# Shaping a nanobody against Enhancer of rudimentary homolog

The target is Enhancer of rudimentary homolog from Caenorhabditis: MSTSSHTILLIQTSPRLDSRTWADYESITDALDAICSMYEEFLSKKAAGGPVTYDVSQVYEFLDKLSDVSLMIFNRETGQYIGRTRAWIKQQVYEMMRGRCEHPKSGEKVIVGY

The starting nanobody, numbered sequentially along its chain, is: EVQVVESGGGLVQPGGSLRLSCAASGFTAPFRIISNAWYRQAPGNQHERVAIIGIFGTITYRDSVKGRFTISRDNAKNTGYLQMNSLKSEDTAVYYCATRNNLILSEEGNKIYWGQGTQVTVSS

A model of the two together, with the target as the first chain:
Amino acid sequence: MSTSSHTILLIQTSPRLDSRTWADYESITDALDAICSMYEEFLSKKAAGGPVTYDVSQVYEFLDKLSDVSLMIFNRETGQYIGRTRAWIKQQVYEMMRGRCEHPKSGEKVIVGY
Amino acid sequence: EVQVVESGGGLVQPGGSLRLSCAASGFTAPFRIISNAWYRQAPGNQHERVAIIGIFGTITYRDSVKGRFTISRDNAKNTGYLQMNSLKSEDTAVYYCATRNNLILSEEGNKIYWGQGTQVTVSS
């Protein structure tokens, strides 16, 4: 309970206002995993179901193509949600991916399981 | 249509082991990028999340099961697993598999799909 923070992902995928959507998660980690999975499904469809590889810079490009992306994270101490922007989200994705890749050099690809 | 089916429950003595399976079908996304979680509910209690596994193998356990339970998955079989070791009477509950297509850009949306549950009873 104290380790989870309800997290709301807000995104707008294109300049069209009707492309706005949202989802909620039990934790920040859950929300960050979801962001990465959206990108990986896109790559999987382009690879026609074969193995997919990417590096963190490709996830950053994906995030930059969204017209808007942010998280609202519940702070249990204050009872309020704190907003986090695209830049913060990129840093968190980087840290998460760096922890999975034993050799996180710039440009090094991460093999996503199949 | 998305379907989630649990199996592997049963009666076991304290200290024993069980392996639960969660067979998922009907998702348009590869299983490796669908989150898979186990919840449990004992009579008179609320649901509680036991474990979750995400796309990078990110795993979170409830403190009371950490070190005893292991969540895993076989992406080729679209199946998640919960290995439960050193079982205690407090682990007695109906266990539910939950899957979530986190692809909120798709028509499936960000829905959580639940199985029917499988009973785990730890009793001497």

All structures and effects come from comparing computed models, and none is measured.

## The three binding loops

The first mutant, I34V in CDR1 with L103R in CDR3, is predicted to bind worse than the starting design, which remains the template, the best design so far. One mutation trims a hydrophobic side chain and the other adds a charge, but neither design docks reliably, so contacts cannot explain the difference.

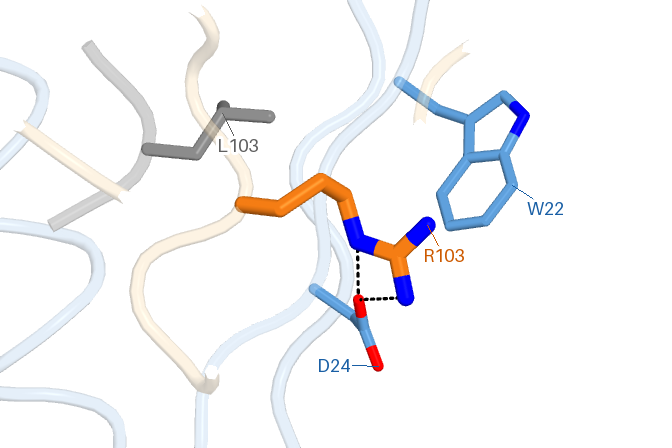
L103R near target Trp22 and Asp24, with the old binder laid onto the new pose (old side chain gray, new orange, target residues blue). Only one of the repeated predictions is pictured each time, with dashes for its possible hydrogen bonds; the text goes by what most predictions agree on, which may be fewer bonds.

Where R32Q in CDR1 and F56D in CDR2 are made, predicted affinity slips. The binder gives up a positive charge and an aromatic ring, and its placement stays uncertain.

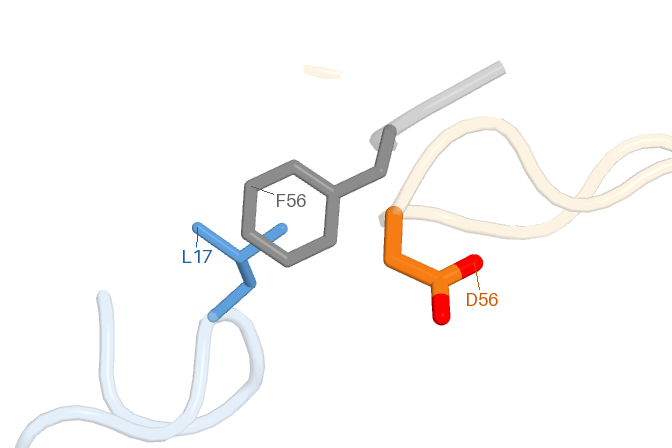
F56D near target Leu17, with the old binder laid onto the new pose.

When A29S in CDR1 and N101D in CDR3 are introduced, the modelled complex is weaker. The added hydroxyl and acid bring no dependable pose to interpret.

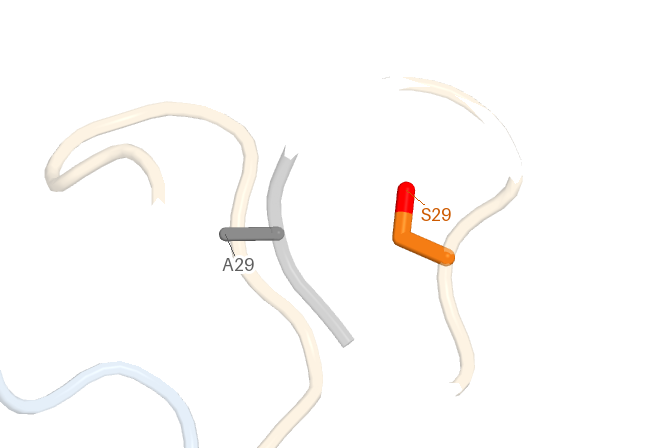
A29S, with the old binder laid onto the new pose and no target residue nearby.

Under T28I and R32F, computed binding is worse. Both make CDR1 more hydrophobic, yet the binder still finds no definite site.

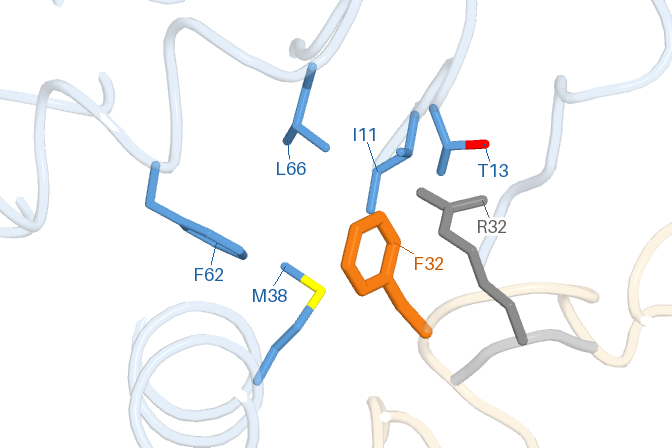
R32F near target Ile11, Met38 and Phe62, with the old binder laid onto the new pose.

I33F with N36V, also in CDR1, is predicted to make binding far stronger. A credible pose emerges, with binder Phe33 lying against the target helix at Ser37, Glu40 and Glu41. Binder Val36 has no consistent partner, though it might influence loop shape. Either mutation could be responsible, and both enter the template.

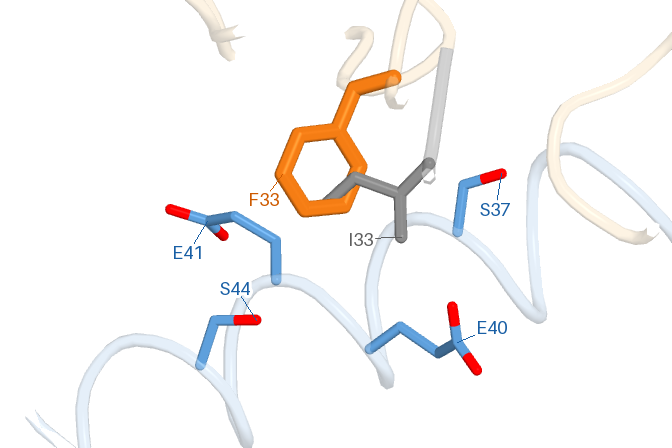
I33F beside target Ser37, Glu40, Glu41 and Ser44.

## CDR2 and the target helices

The modelled effect of G54A with F56Y is about neutral, so the template stays. Binder Ala54 rests on target Asp33, which glycine only grazes. Binder Phe56 sits against target Cys36, Met97 and Arg100, with a backbone hydrogen bond to Asp33. Tyrosine keeps these contacts and adds others, including a hydrogen bond to target Glu40. Packing lost elsewhere, on target Ser37 and Thr21, may offset the gains.

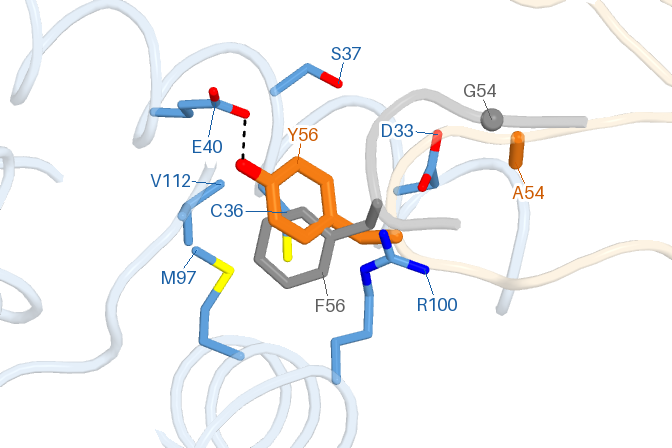
F56Y and G54A among target Asp33, Cys36, Glu40, Met97 and Arg100.

The mutant combining F56Q with L105S in CDR3 is expected to bind far worse. Polar side chains replace both the ring and the leucine that touches target Thr13 and Thr21. The pose becomes unreliable, plausibly through lost hydrophobic packing.

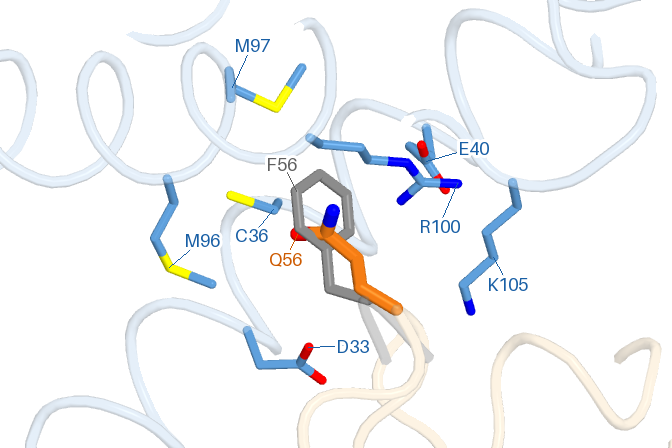
F56Q laid onto the template's pose, near target Cys36, Met97 and Arg100.

Where F56L and I104Y are made, predicted affinity falls steeply, and docking is uncertain. Leucine is hydrophobic but lacks phenylalanine's flat face, while tyrosine may be too bulky where binder Ile104 meets target Thr21 and Ala23.

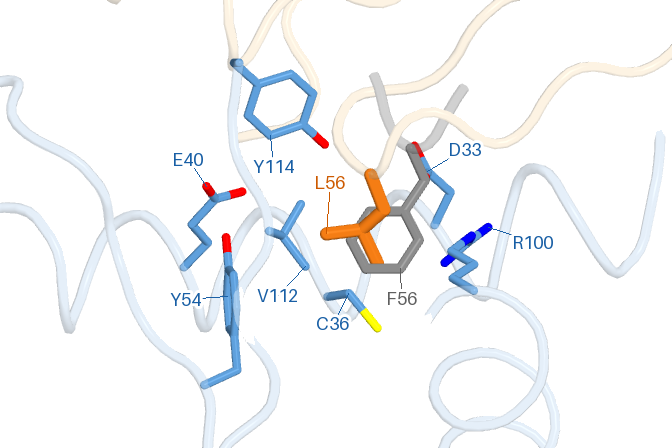
F56L near target Asp33, Cys36, Glu40 and Arg100.

When F56K and N110M are introduced, the computed complex is much weaker and poorly defined. Lysine puts a flexible, charged chain in the ring's place. In CDR3, methionine lacks the amide with which binder Asn110 hydrogen-bonds to the backbone of target Trp22.

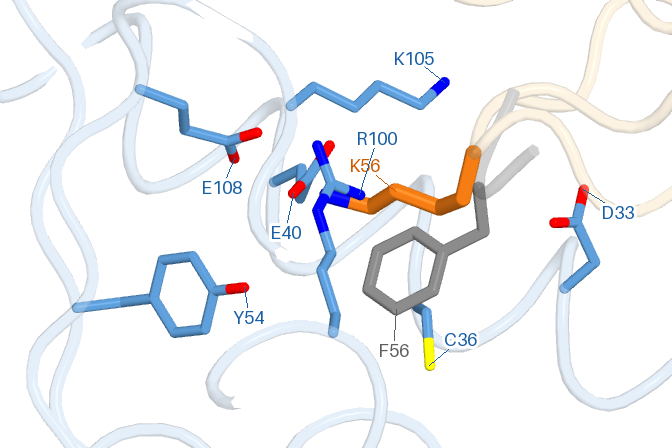
F56K laid onto the template's pose, near target Asp33, Glu40 and Arg100.

## CDR3 and target Asp24

Under G54E and R100F, predicted binding is far worse, with no settled pose. The template's Arg100 forms a salt bridge with target Asp24, hydrogen-bonds to its backbone and leans on Tyr25. Phenylalanine cannot supply those polar bonds, and binder Glu54 may also repel target Asp33.

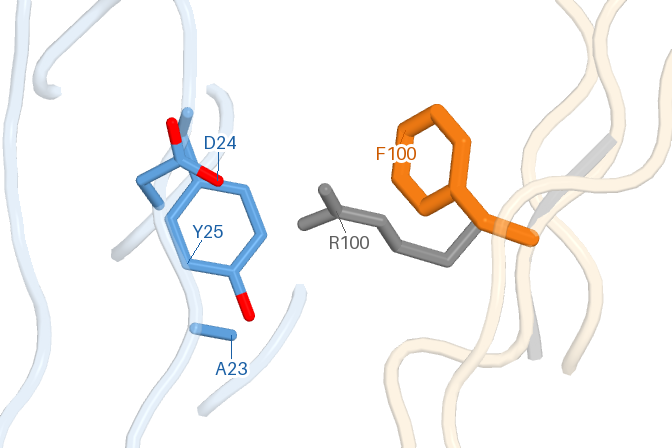
R100F laid onto the template's pose, beside target Ala23, Asp24 and Tyr25.

By prediction, F33R with R100K would make binding much weaker. The binder loses its ring against the target helix and no longer docks convincingly. Lysine keeps the charge facing target Asp24 but may not reproduce arginine's forked hydrogen bonding. The two effects cannot be separated.

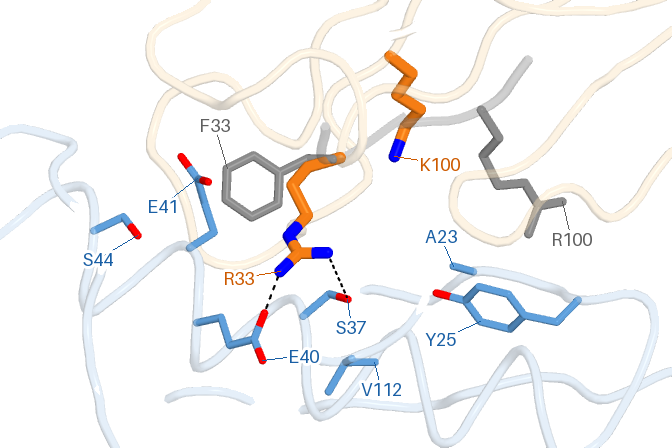
F33R and R100K with target Ala23, Tyr25, Ser37, Glu40 and Glu41.

## Around target Asp33 and Ser37

The computed effect of I55S with G57E, both in CDR2, is a large improvement. Where binder Ile55 rests on target Ser37, serine hydrogen-bonds to both Ser37 and Asp33, keeping the backbone bond to Asp33. Binder Glu57 lies against target Lys105, which glycine hardly reaches, and joins binder Thr58 in making new backbone bonds to Asp33. The loop seems to fit more closely around this acid, although binder Phe33 loses target Glu40 and binder Asn102 loses target Ser37. Both mutations are carried forward.

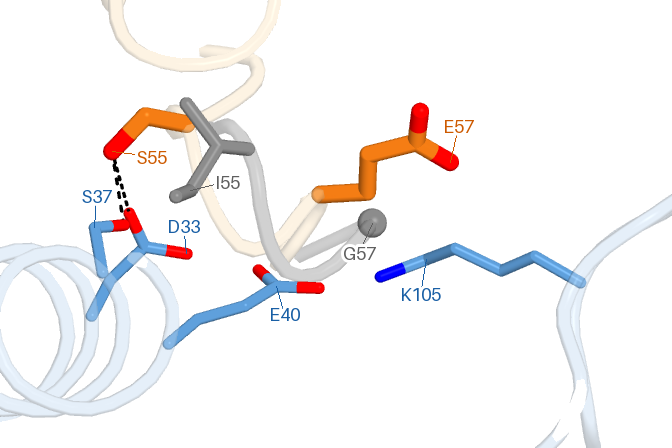
I55S and G57E with target Asp33, Ser37, Glu40 and Lys105.

The R32L and T58L mutant is predicted to bind far worse, without a trustworthy pose. Binder Arg32 only brushes target Ser44, whereas binder Thr58 touches target Thr29 and hydrogen-bonds to Asp33. Losing the threonine hydroxyl is the likelier cause, though it is not tested alone.

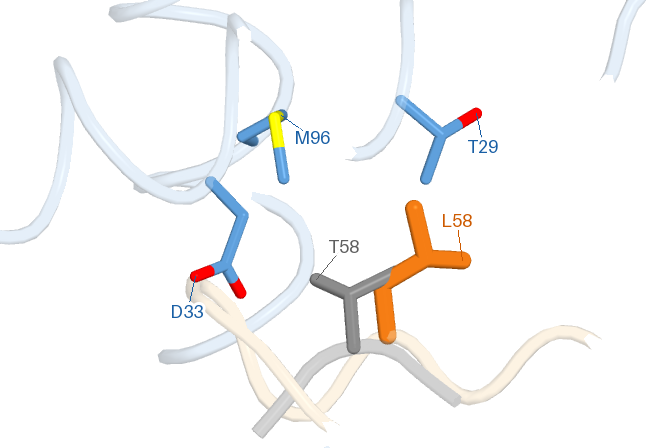
T58L laid onto the template's pose, near target Thr29, Asp33 and Met96.

Where I52L and E57D are made, modelled affinity is roughly preserved, and the template is unchanged. Either side chain at binder position 52 scarcely reaches target Asp30. Binder Asp57 keeps the backbone bond to target Asp33 and adds a salt bridge to Lys105, a charge pair that brings no evident benefit here.

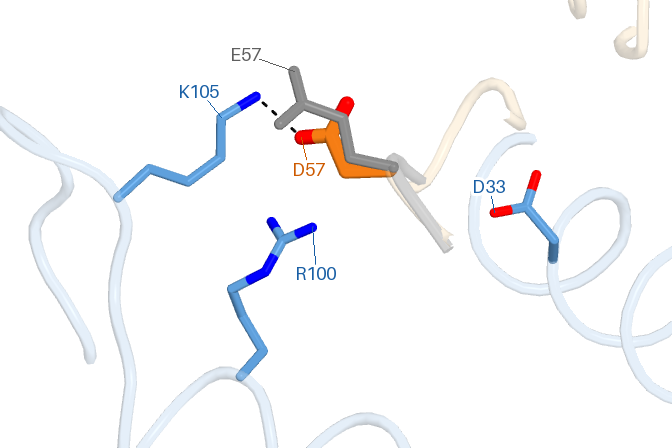
E57D beside target Asp33, Arg100 and Lys105.

When S55T and N102G are introduced, the predicted complex is far weaker and its geometry uncertain. Threonine keeps a hydroxyl, but its methyl may crowd the bonds to target Asp33 and Ser37. Glycine removes the side chain resting on target Ala34 and may loosen CDR3.

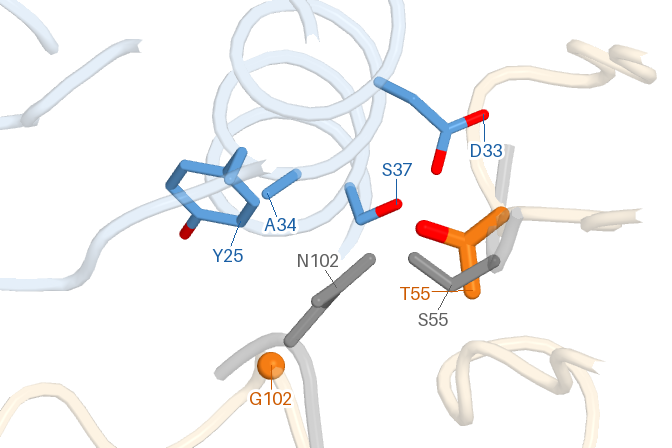
S55T and N102G laid onto the template's pose, near target Asp33, Ala34 and Ser37.

## The target strand and neighbouring helix

Under R100M and N110V, computed binding is far worse, and no clear pose remains. Neither hydrophobic replacement can recreate the salt bridge to target Asp24 or the hydrogen bonds to the backbone at Trp22 and Asp24, which suggests that this strand needs polar partners.

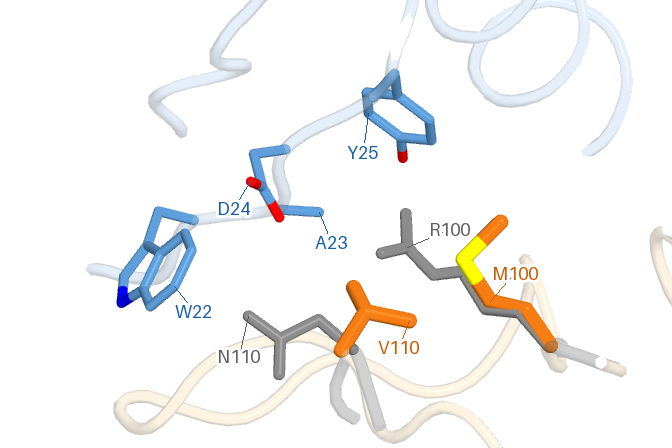
N110V and R100M laid onto the template's pose, along target Trp22, Ala23, Asp24 and Tyr25.

In the model, E57G with T60L in CDR2 makes binding stronger. Binder Leu60 settles against target Thr29, which threonine only skims. Returning to Gly57 gives up contact with target Lys105 but keeps the backbone bond to Asp33, so that side chain appears dispensable. Added packing, backbone freedom or both could explain the gain, and this mutant becomes the template.

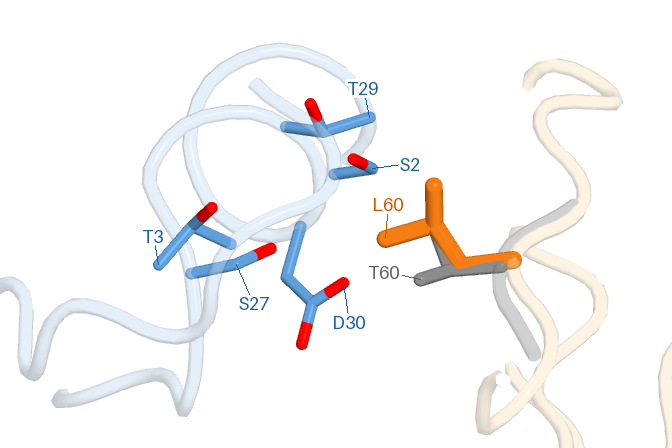
T60L near target Ser27, Thr29 and Asp30.

The predicted effect of L103H with N110R is a large loss of binding. Binder Leu103 nestles against target Met38 and Glu41, which histidine merely grazes. Binder Arg110 loses asparagine's bond to the backbone of target Trp22. The disturbance seems to spread, as binder Arg100 loses its salt bridge and binder Ser55 its side-chain bond to target Asp33.

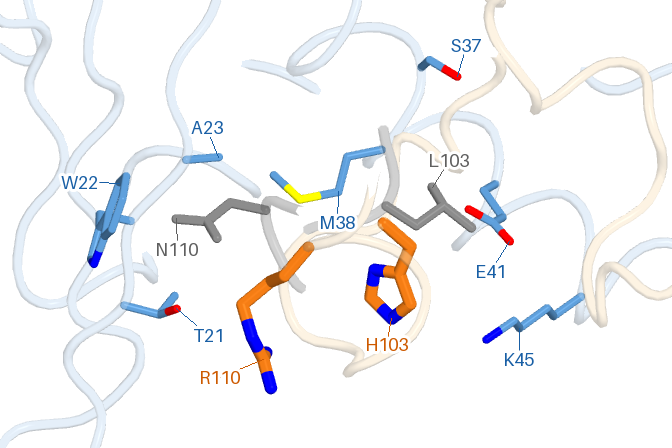
L103H and N110R with target Thr21, Trp22, Met38, Glu41 and Lys45.

The N102Y and N110F mutant is expected to bind far worse. Both rings find surfaces, tyrosine on target Tyr25, Ala34 and Ser37, and phenylalanine on target Thr21 through Ala23. However, the asparagines' hydrogen bonds to target Asp33 and Trp22 disappear, as does the bond from binder Ser55's hydroxyl to Asp33. Broader packing apparently fails to compensate.

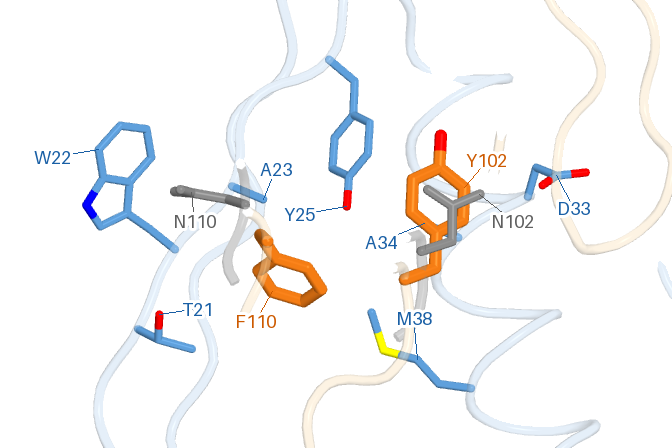
N102Y and N110F with target Trp22, Ala23, Tyr25, Asp33 and Ala34.

## The whole interface

The best design, predicted to bind far better than the start, carries I33F, N36V, I55S and T60L: EVQVVESGGGLVQPGGSLRLSCAASGFTAPFRFISVAWYRQAPGNQHERVAIIGSFGTILYRDSVKGRFTISRDNAKNTGYLQMNSLKSEDTAVYYCATRNNLILSEEGNKIYWGQGTQVTVSS

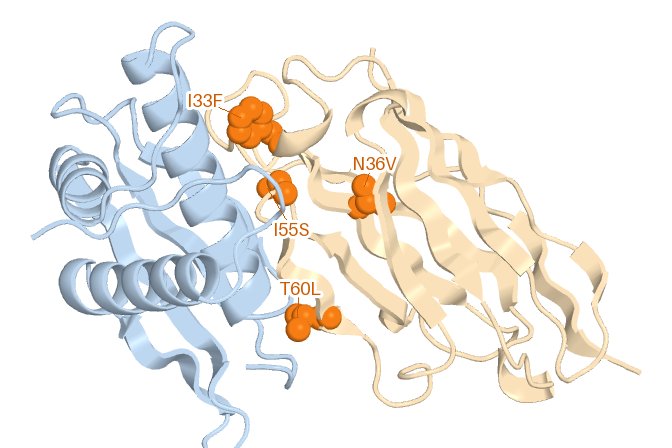
The final complex, with the target pale blue, the binder pale orange and side chains differing from the start as orange spheres.

The predictions favor a CDR2 that surrounds target Asp33 with backbone hydrogen bonds from positions 55 to 58 and hydroxyls from Ser55 and Thr58. They also favor aromatic rings at binder positions 33 and 56 against the helices, and leucine at 60 against target Thr29. Binder position 57 accepts glycine or an acid.

In CDR3, the preferred partners for the target strand are binder Arg100 at target Asp24 and binder Asn110 at target Trp22. Binder Asn102 adds a bond to target Asp33, while hydrophobic Leu103, Ile104 and Leu105 of the same loop cover target Met38, Leu9 and Thr13. Framework Tyr39 and Arg49, never varied, meet target Glu26.

Because mutations come in pairs, each single-position preference is an inference. Overall, the models advise against non-aromatic residues at binder position 56, extra bulk at 55 or 58, and trading well-placed hydrogen bonds for larger hydrophobic surfaces.